The target is a bacterial NIPSNAP family containing protein.

Target sequence: MYQLRIYKVNPEKREAFHDRFKNHAMRIMQKYEFSMVAMWESFTEHDLEFIYILDWPDIETMKIQWEAFLADQEWIDIKKKMDLDIGEPVLQVTDRILNPIEYSPISTIQVP

Starting binder sequence: GITVEELLEEFARLVRSAVATSDKEELKETGMETLEEMIDENGFSEEDRAEALAEGRLALRIILY

In silico complex, binder last:
Amino acid sequence: MYQLRIYKVNPEKREAFHDRFKNHAMRIMQKYEFSMVAMWESFTEHDLEFIYILDWPDIETMKIQWEAFLADQEWIDIKKKMDLDIGEPVLQVTDRILNPIEYSPISTIQVP
Amino acid sequence: GITVEELLEEFARLVRSAVATSDKEELKETGMETLEEMIDENGFSEEDRAEALAEGRLALRIILY
Repeated sequence: MYQLRIYKVNPEKREAFHDRFKNHAMRIMQKYEFSMVAMWESFTEHDLEFIYILDWPDIETMKIQWEAFLADQEWIDIKKKMDLDIGEPVLQVTDRILNPIEYSPISTIQVP
Repeated sequence: GITVEELLEEFARLVRSAVATSDKEELKETGMETLEEMIDENGFSEEDRAEALAEGRLALRIILY
């Protein structure tokens, strides 16, 4: 099963958001066995969105590993420091469970 | 009774357990309601109540975003 994540990001904090995600979030997510499928950025004149997809074996594993990631002290400290220094760059989070559709050109994604 | 710190630790635990399967805007609202209920159940002073609300709001922001 796949989990779609959509962040609305404050454009004034775009660089800080990407630095945090690239240098910290990715590494810490891997520690808790997050399987990152792909990441994209989408923006218009007024909106900046960061979009990514995770692959999970089941919803129970997703819940357990998310809880563990969010309780990680290094991640908490990074989030607190950025909030204190410049404010949180993420304004809104949308989250959806996606199920593969057989006739899609890419219906399942195999990551070794 | 419990301390402000102990209340905030339990609150954070509850929010983290719900994040993966909850609508984030809904969790933001219900999280604040839960925080207020937990504070009211423990009879804190006005000063401790203000601290718990402020720190709980920060914890919710850190977890959700």

All structures here are computed, and the effect of each mutation is inferred from those predictions rather than measured.

The first mutant combines Arg16→His and Tyr65→Ile in the binder. Arg16, in the first helix, lies against the target's Leu70 and Ala71. The C-terminal Tyr65 rests on the target's Glu88 and Val90 through Val93, while its backbone hydrogen-bonds to target Lys79. The mutant scores far below the starting design, which remains the reference, and the model cannot place it reliably. Shortening both side chains may remove too much packing surface.

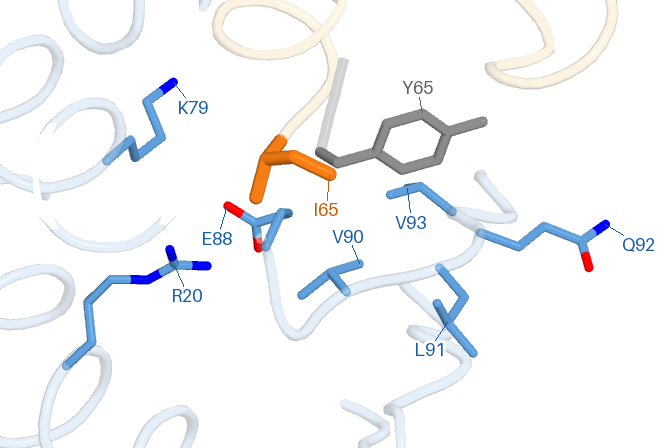
Tyr65→Ile near target Lys79, Glu88 and Val90 to Val93, with the old side chain gray, the new one orange and target residues blue. Throughout, dashed lines are the polar contacts of just the one model drawn; only those that persist from model to model count as bonds in the text.

Next come Thr21→Ile, Leu58→Glu and Ile62→Tyr. The loop residue Thr21 touches target Lys63. In the third helix, Leu58 grazes target Asp83, and Ile62 packs against target Lys79 and Lys80, with a backbone hydrogen bond to the former. The predicted loss is large, and no dependable complex emerges. Glutamate could repel Asp83, or tyrosine could be too bulky for the isoleucine's place.

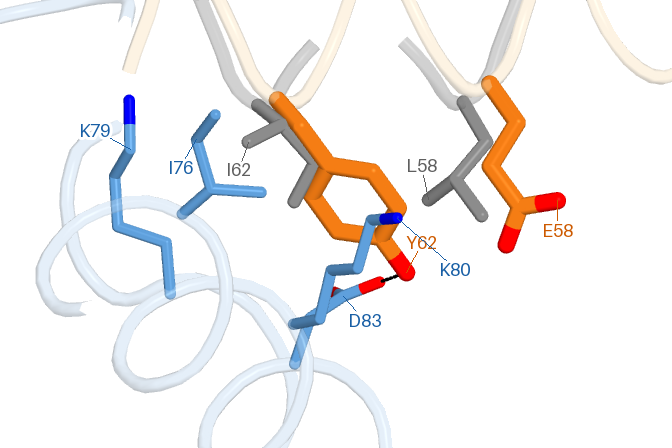
Ile62→Tyr and Leu58→Glu beside target Ile76, Lys79, Lys80 and Asp83.

Lys24→Arg, Arg61→Asn and Leu64→Arg rearrange the binder's charges. Lys24, in the second helix, touches target Val93 and forms a salt bridge with target Asp95, although the like-charged target Arg5 is close. Arg61 pairs with target Asp83, and Leu64 brushes Val93. This mutant is predicted to bind much worse, with its placement uncertain. Asparagine cannot keep the salt bridge, which is one possible cause among the three changes.

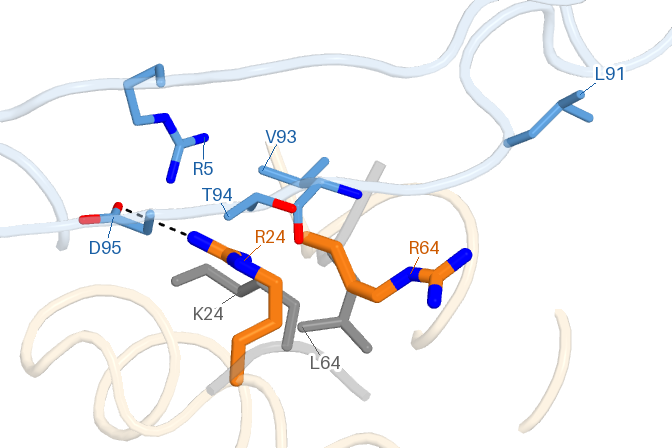
Lys24→Arg and Leu64→Arg near target Arg5, Val93 and Asp95.

Leu58→Phe and Ile62→Leu exchange hydrophobic residues facing the target's Asp83 and its Lys79 and Lys80, respectively. The pair scores far below the reference and yields no trustworthy arrangement. Since both positions stay nonpolar, shape is the likelier problem: phenylalanine adds a ring, and leucine branches farther from the backbone than isoleucine.

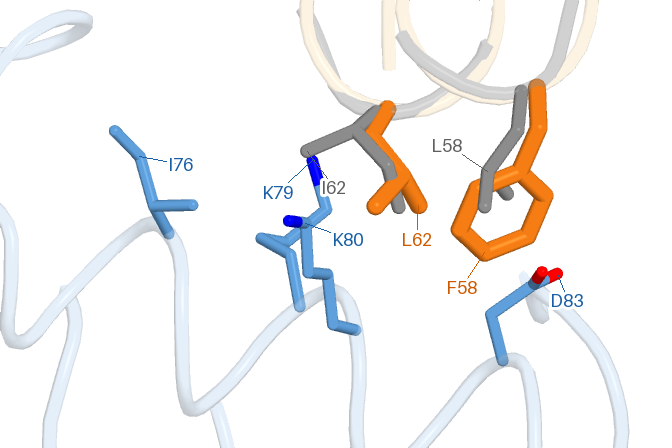
Ile62→Leu and Leu58→Phe laid onto the reference pose, near target Lys79, Lys80 and Asp83.

With Arg61→Met and Ile62→Lys, the mutations fall on the partner of target Asp83 and on the residue lying against target Lys79 and Lys80. A large predicted loss follows, and the binding mode is unresolved. The positive charge moves along by only one residue, but it presumably leaves an acidic partner for a repulsive spot beside the lysines.

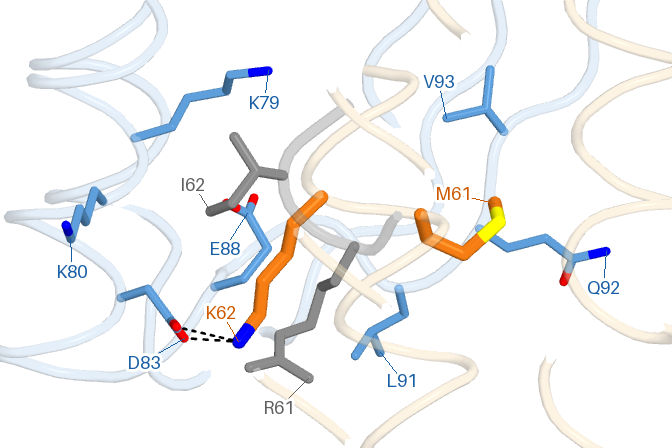
Ile62→Lys and Arg61→Met with target Lys79, Lys80, Asp83 and Glu88.

Leu58→Gln alters the light contact with target Asp83, and Ile62→Met alters the packing on the target's lysine pair. The mutant scores well below the reference, without a reliable position on the target. Flexible methionine may fit less snugly than isoleucine, though the polar glutamine could also be responsible.

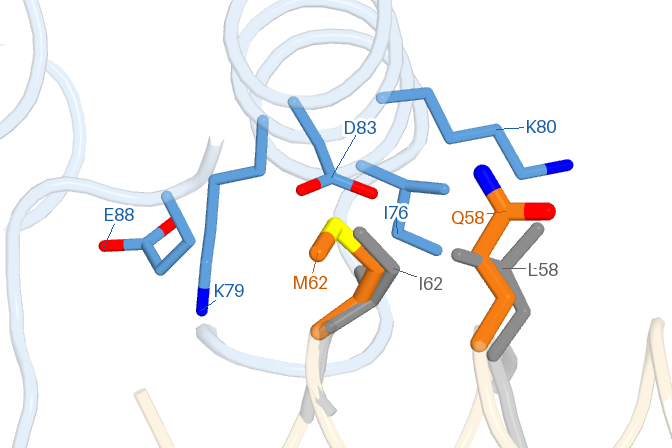
Ile62→Met and Leu58→Gln near target Lys79, Lys80 and Asp83.

Leu58→Met and Arg61→Lys both concern target Asp83, which the leucine skims and the arginine holds in a salt bridge. The mutant scores about level with the reference and is not carried forward. Met58 is still a glancing contact, while Lys61 packs against Asp83 and keeps the bridge. Preserving a nonpolar chain and a positive charge appears sufficient in this setting.

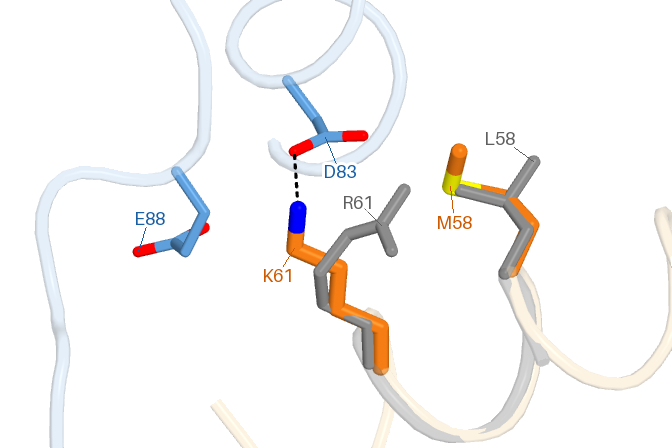
Arg61→Lys and Leu58→Met beside target Asp83 and Glu88.

The next mutant carries Arg13→Lys, Arg16→Glu and Leu64→Lys. Arg13, in the first helix, just reaches target Glu67, Arg16 covers target Leu70 and Ala71, and Leu64 lightly touches target Val93. Predicted binding is far worse, and the model settles on no clear complex. Reversing the charge at position 16, near the acidic Glu67, is a plausible cause, as is making position 64 charged.

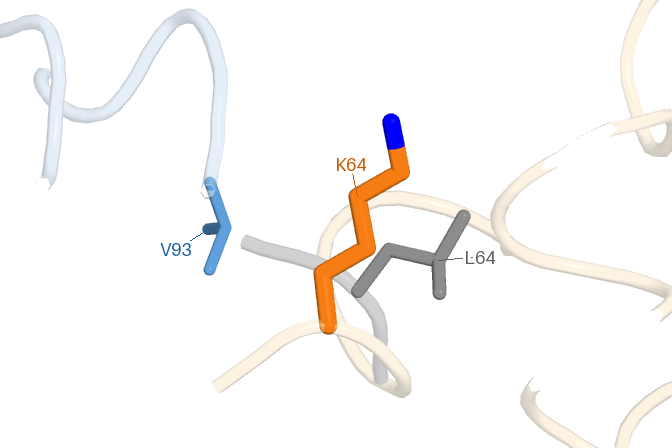
Leu64→Lys next to target Val93.

Arg16→Glu is then paired with Ile63→Val. Both original residues meet target Leu70, the arginine substantially and the third-helix isoleucine only marginally. The result is a large predicted loss, again with no credible placement. Glu16 is common to this mutant and the last, suggesting that a short acidic side chain suits the site poorly, although it is never tested alone.

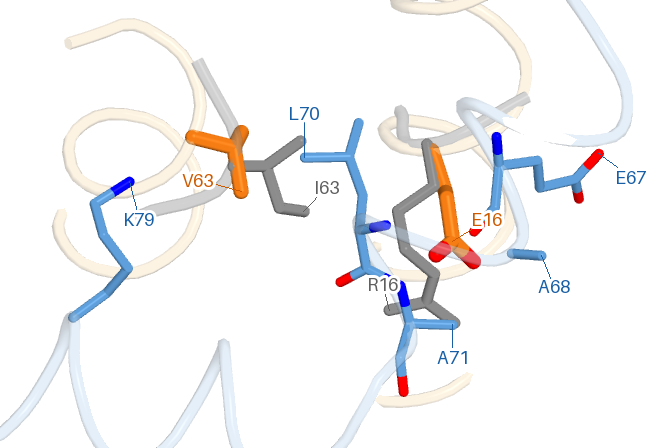
Arg16→Glu and Ile63→Val laid onto the reference pose, near target Glu67, Leu70 and Ala71.

Leu8→Ile and Arg13→Lys both lie in the first helix, where Leu8 has no lasting contact with the target and Arg13 grazes target Glu67. The mutant scores above the reference and replaces it. Ile8 remains off the interface and Lys13 keeps the same faint touch, so these contacts do not explain the gain.

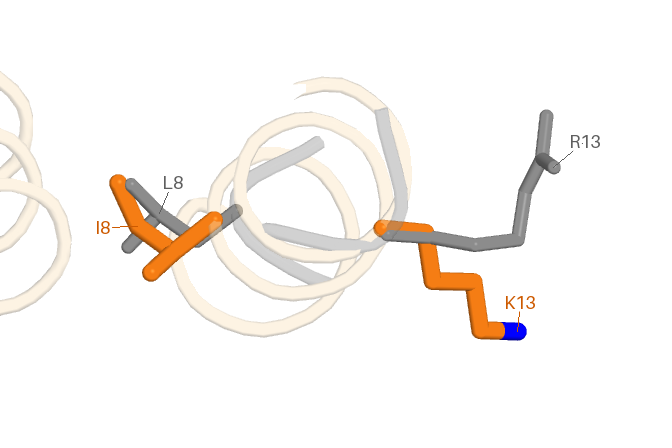
Arg13→Lys and Leu8→Ile, with no target residue near enough to draw.

On this background, Lys13→Asp reverses the charge at the edge of target Glu67, and Tyr65→Gln replaces the ring spread over target Glu88 and Val90 through Val93. The mutant is predicted to bind far worse, and its position is indeterminate. Glutamine probably covers less of that surface, while aspartate may repel Glu67.

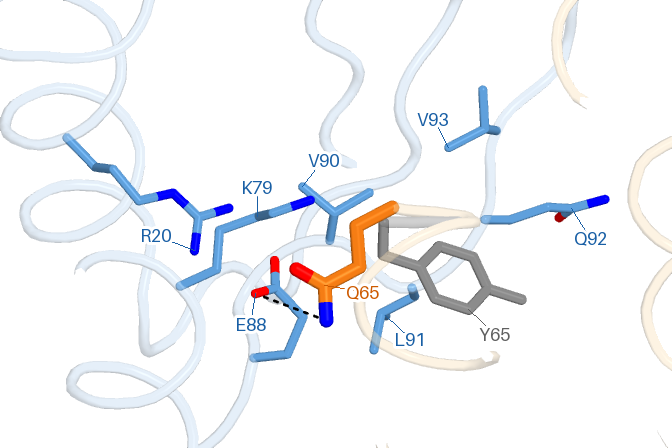
Tyr65→Gln near target Lys79, Glu88 and Val90 to Val93.

Leu58→Phe returns, now with Tyr65→Phe. In the current reference Leu58 packs against target Asp83, and Tyr65 keeps its broad footing from target Glu88 to Val93. The mutant falls far below the reference and has no reliable binding mode. Position 65 loses only a hydroxyl group, but that cannot be singled out, because Phe58 also appeared in an earlier large loss.

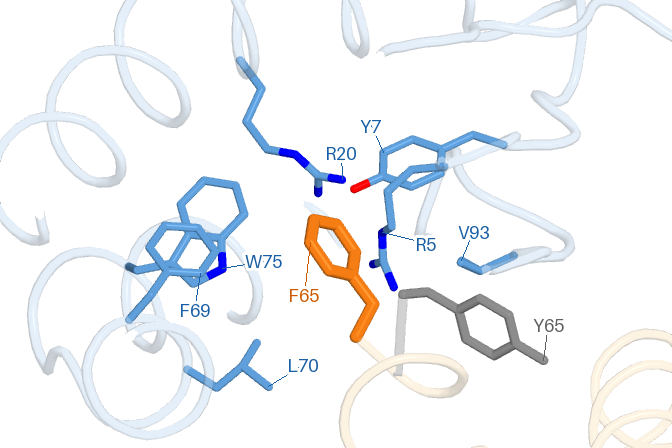
Tyr65→Phe with target Arg5, Tyr7, Phe69, Leu70, Trp75 and Val93.

Arg16→Tyr and Val19→Arg change two first-helix residues that sit on target Leu70, with Arg16 also reaching target Ala71. The predicted loss is large, and the model offers no firm placement. A rigid ring and a long charged chain may crowd a nonpolar patch previously covered by a flexible chain and a compact valine.

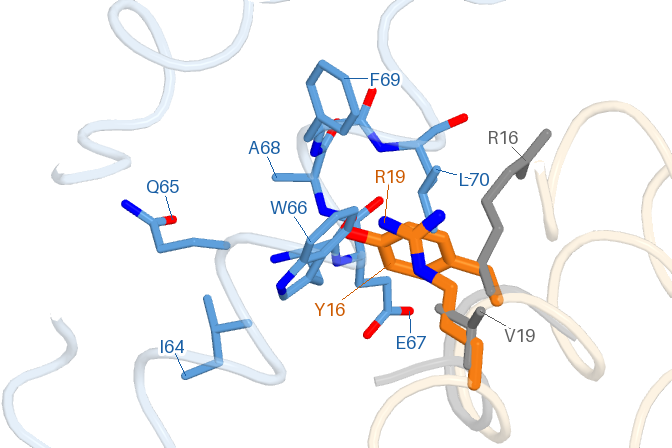
Arg16→Tyr and Val19→Arg laid onto the reference pose, near target Trp66, Glu67 and Leu70.

Val19→Met lengthens the residue on target Leu70, while Ile62→Thr shortens the one on target Lys79 and Lys80. Together they score far below the reference, leaving the complex uncertain. Threonine keeps isoleucine's branching near the backbone but is smaller and polar. The run of losses involving position 62 suggests a need for both its shape and its hydrophobicity, though other mutations always accompany the change.

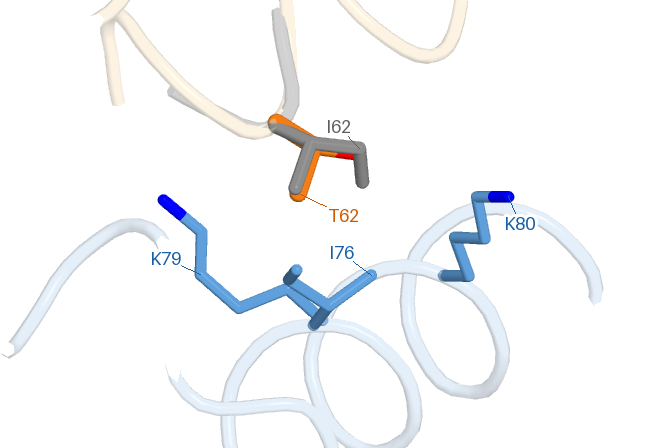
Ile62→Thr beside target Ile76, Lys79 and Lys80.

Ile63→Val trims a marginal contact with target Leu70, and Tyr65→His changes the terminal residue that packs along the target's strand and bonds to its Lys79. The mutant is predicted to bind much worse. Val63 brushes Leu70 and Lys79. His65 retains target Glu88 and Val90 but loses Leu91, Gln92, Val93 and the backbone hydrogen bond. The smaller ring apparently cannot span the site, a likely contributor to the loss.

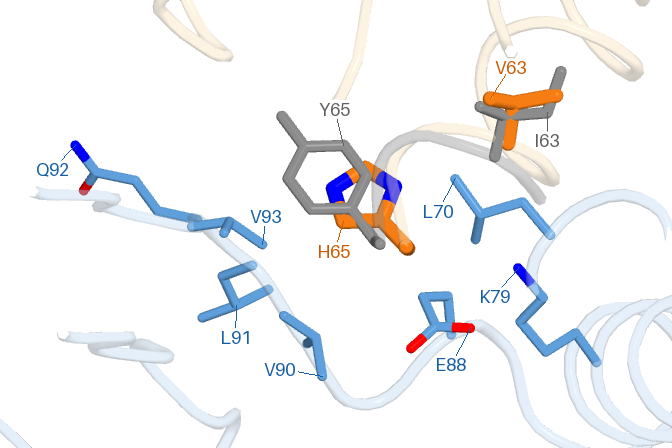
Tyr65→His and Ile63→Val near target Leu70, Lys79, Glu88 and Val90 to Val93.

Ser17→Ala, Lys24→Pro and Asp40→Glu are made together. Ser17 skims target Lys63 and Glu67, Lys24 touches target Val93 and bridges to Asp95 near Arg5, and Asp40, in the second helix, makes no consistent contact. The outcome is a predicted gain, and all three enter the reference. Pro24 packs on Val93 and Asp95, giving up both the salt bridge and the like-charge encounter. Ala17 grazes only Glu67, and Glu40 stays clear, while binder Ala20 loses its contact with target Trp66. Relief of repulsion may help, as may proline's rigidity near the start of a helix, but no mutation is isolated.

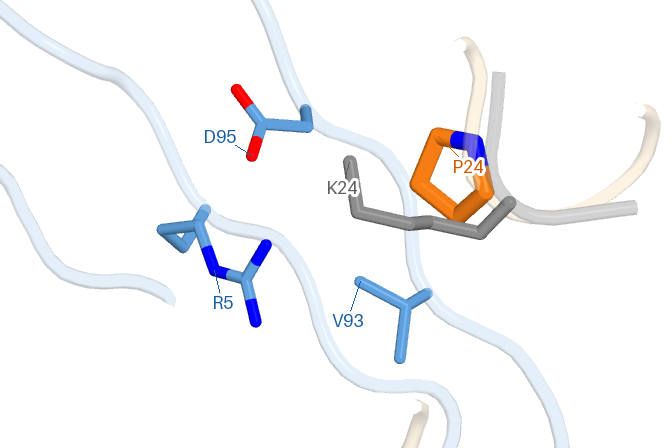
Lys24→Pro near target Arg5, Val93 and Asp95.

Ala18→Asn and Gly31→Ala affect residues in the first and second helices, neither in steady contact with the target. This mutant scores above the reference and takes its place. The new side chains also stay off the interface, but binder Ala20 regains target Trp66 and adds target Met62. The benefit is probably indirect, perhaps because alanine steadies a helix better than glycine and helps seat the nearby loop.

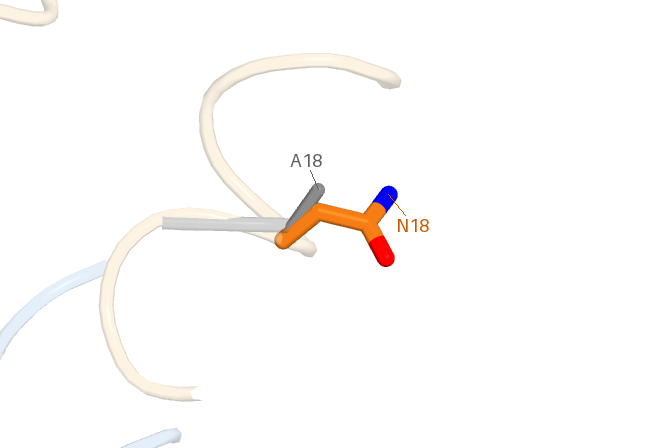
Ala18→Asn, with no target residue close enough to draw.

Arg16→Ile, Ala20→Phe and Tyr65→Asp span the interface. Arg16 lies on target Leu70 and Ala71, Ala20 on target Met62, Lys63 and Trp66, and Tyr65 along the target's strand. The mutant scores below the reference and is set aside. Ile16 and Phe20 keep their predecessors' partners and add target Glu67 and Asp95, respectively. Asp65 retains only target Glu88 and Val90, losing its bond to Lys79. Binder Arg61 now bonds to Lys79 through its backbone but leaves Glu88, binder Glu25 bonds to the backbone of target Val93, and binder Thr21 leaves Lys63. The added contacts seemingly fail to make up for those lost.

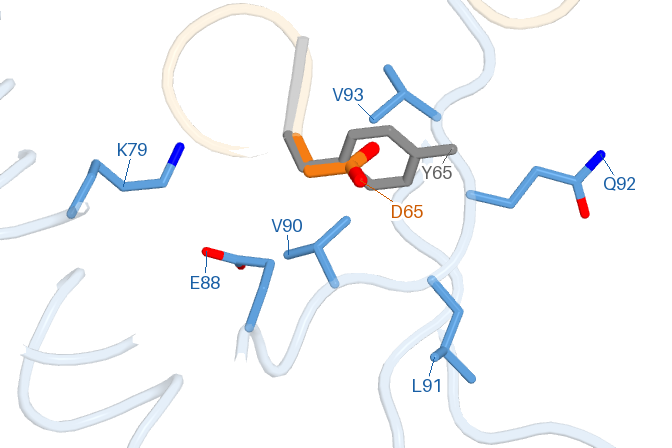
Tyr65→Asp near target Lys79, Glu88 and Val90 to Val93.

Ala17→Tyr enlarges a residue just touching target Lys63 and Glu67, and Arg61→Lys alters the one bridging to target Asp83 and resting on Glu88. A large predicted loss results, and the binder adopts a different pose. Tyr17 has no stable contact, and Lys61 merely brushes target Leu70. Because Lys61 was tolerated earlier, the bulky tyrosine is the stronger suspect, though the background has also changed.

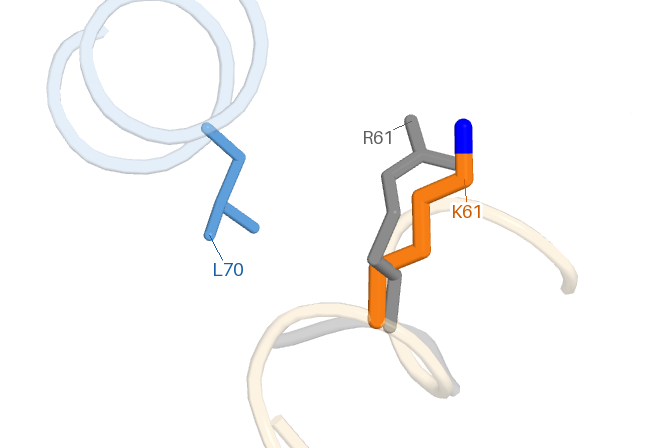
Arg61→Lys near target Leu70, with the reference binder laid onto the new pose.

The best design is the reference that carries Leu8→Ile, Arg13→Lys, Ser17→Ala, Ala18→Asn, Lys24→Pro, Gly31→Ala and Asp40→Glu. It scores far above the starting design, and its interface is predicted with confidence.

Final binder sequence: GITVEELIEEFAKLVRANVATSDPEELKETAMETLEEMIEENGFSEEDRAEALAEGRLALRIILY

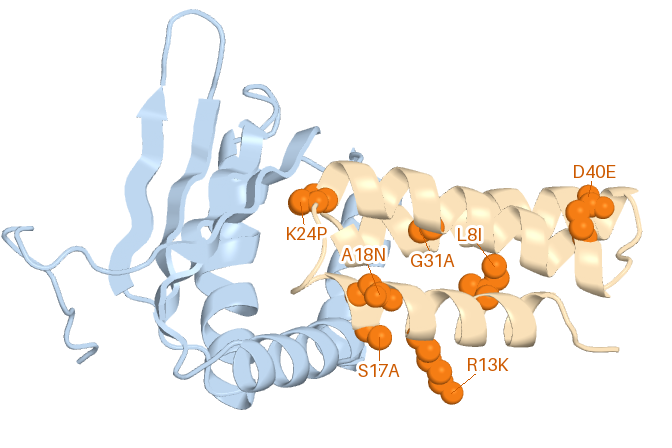
The final complex, with the target pale blue, the binder pale orange and the side chains that differ from the start as orange spheres.

The predictions favor a binder that keeps its main contacts and is refined around them. At the C-terminal end, that means tyrosine at 65 to cover the target's Glu88 and Val90 through Val93, and isoleucine at 62 against target Lys79 and Lys80, both with backbones bonded to Lys79. Target Asp83 is best met by a positive charge at 61, with leucine or methionine beside it at 58.

On the other side, the favored arrangement places binder Arg16 and Val19 on target Leu70, Ala20 against target Met62, Lys63 and Trp66, and Thr21 on Lys63. Proline at 24 suits target Val93 and Asp95 without bringing a positive charge near Arg5.

The predictions argue against replacing Ile62 or Tyr65, removing the charge at 61, placing acids at 13 or 16, charging position 64, and putting aromatic rings at 17 or 58. Since every mutant combines several changes, these preferences are inferences from recurring patterns and, in some cases, from a single mutant.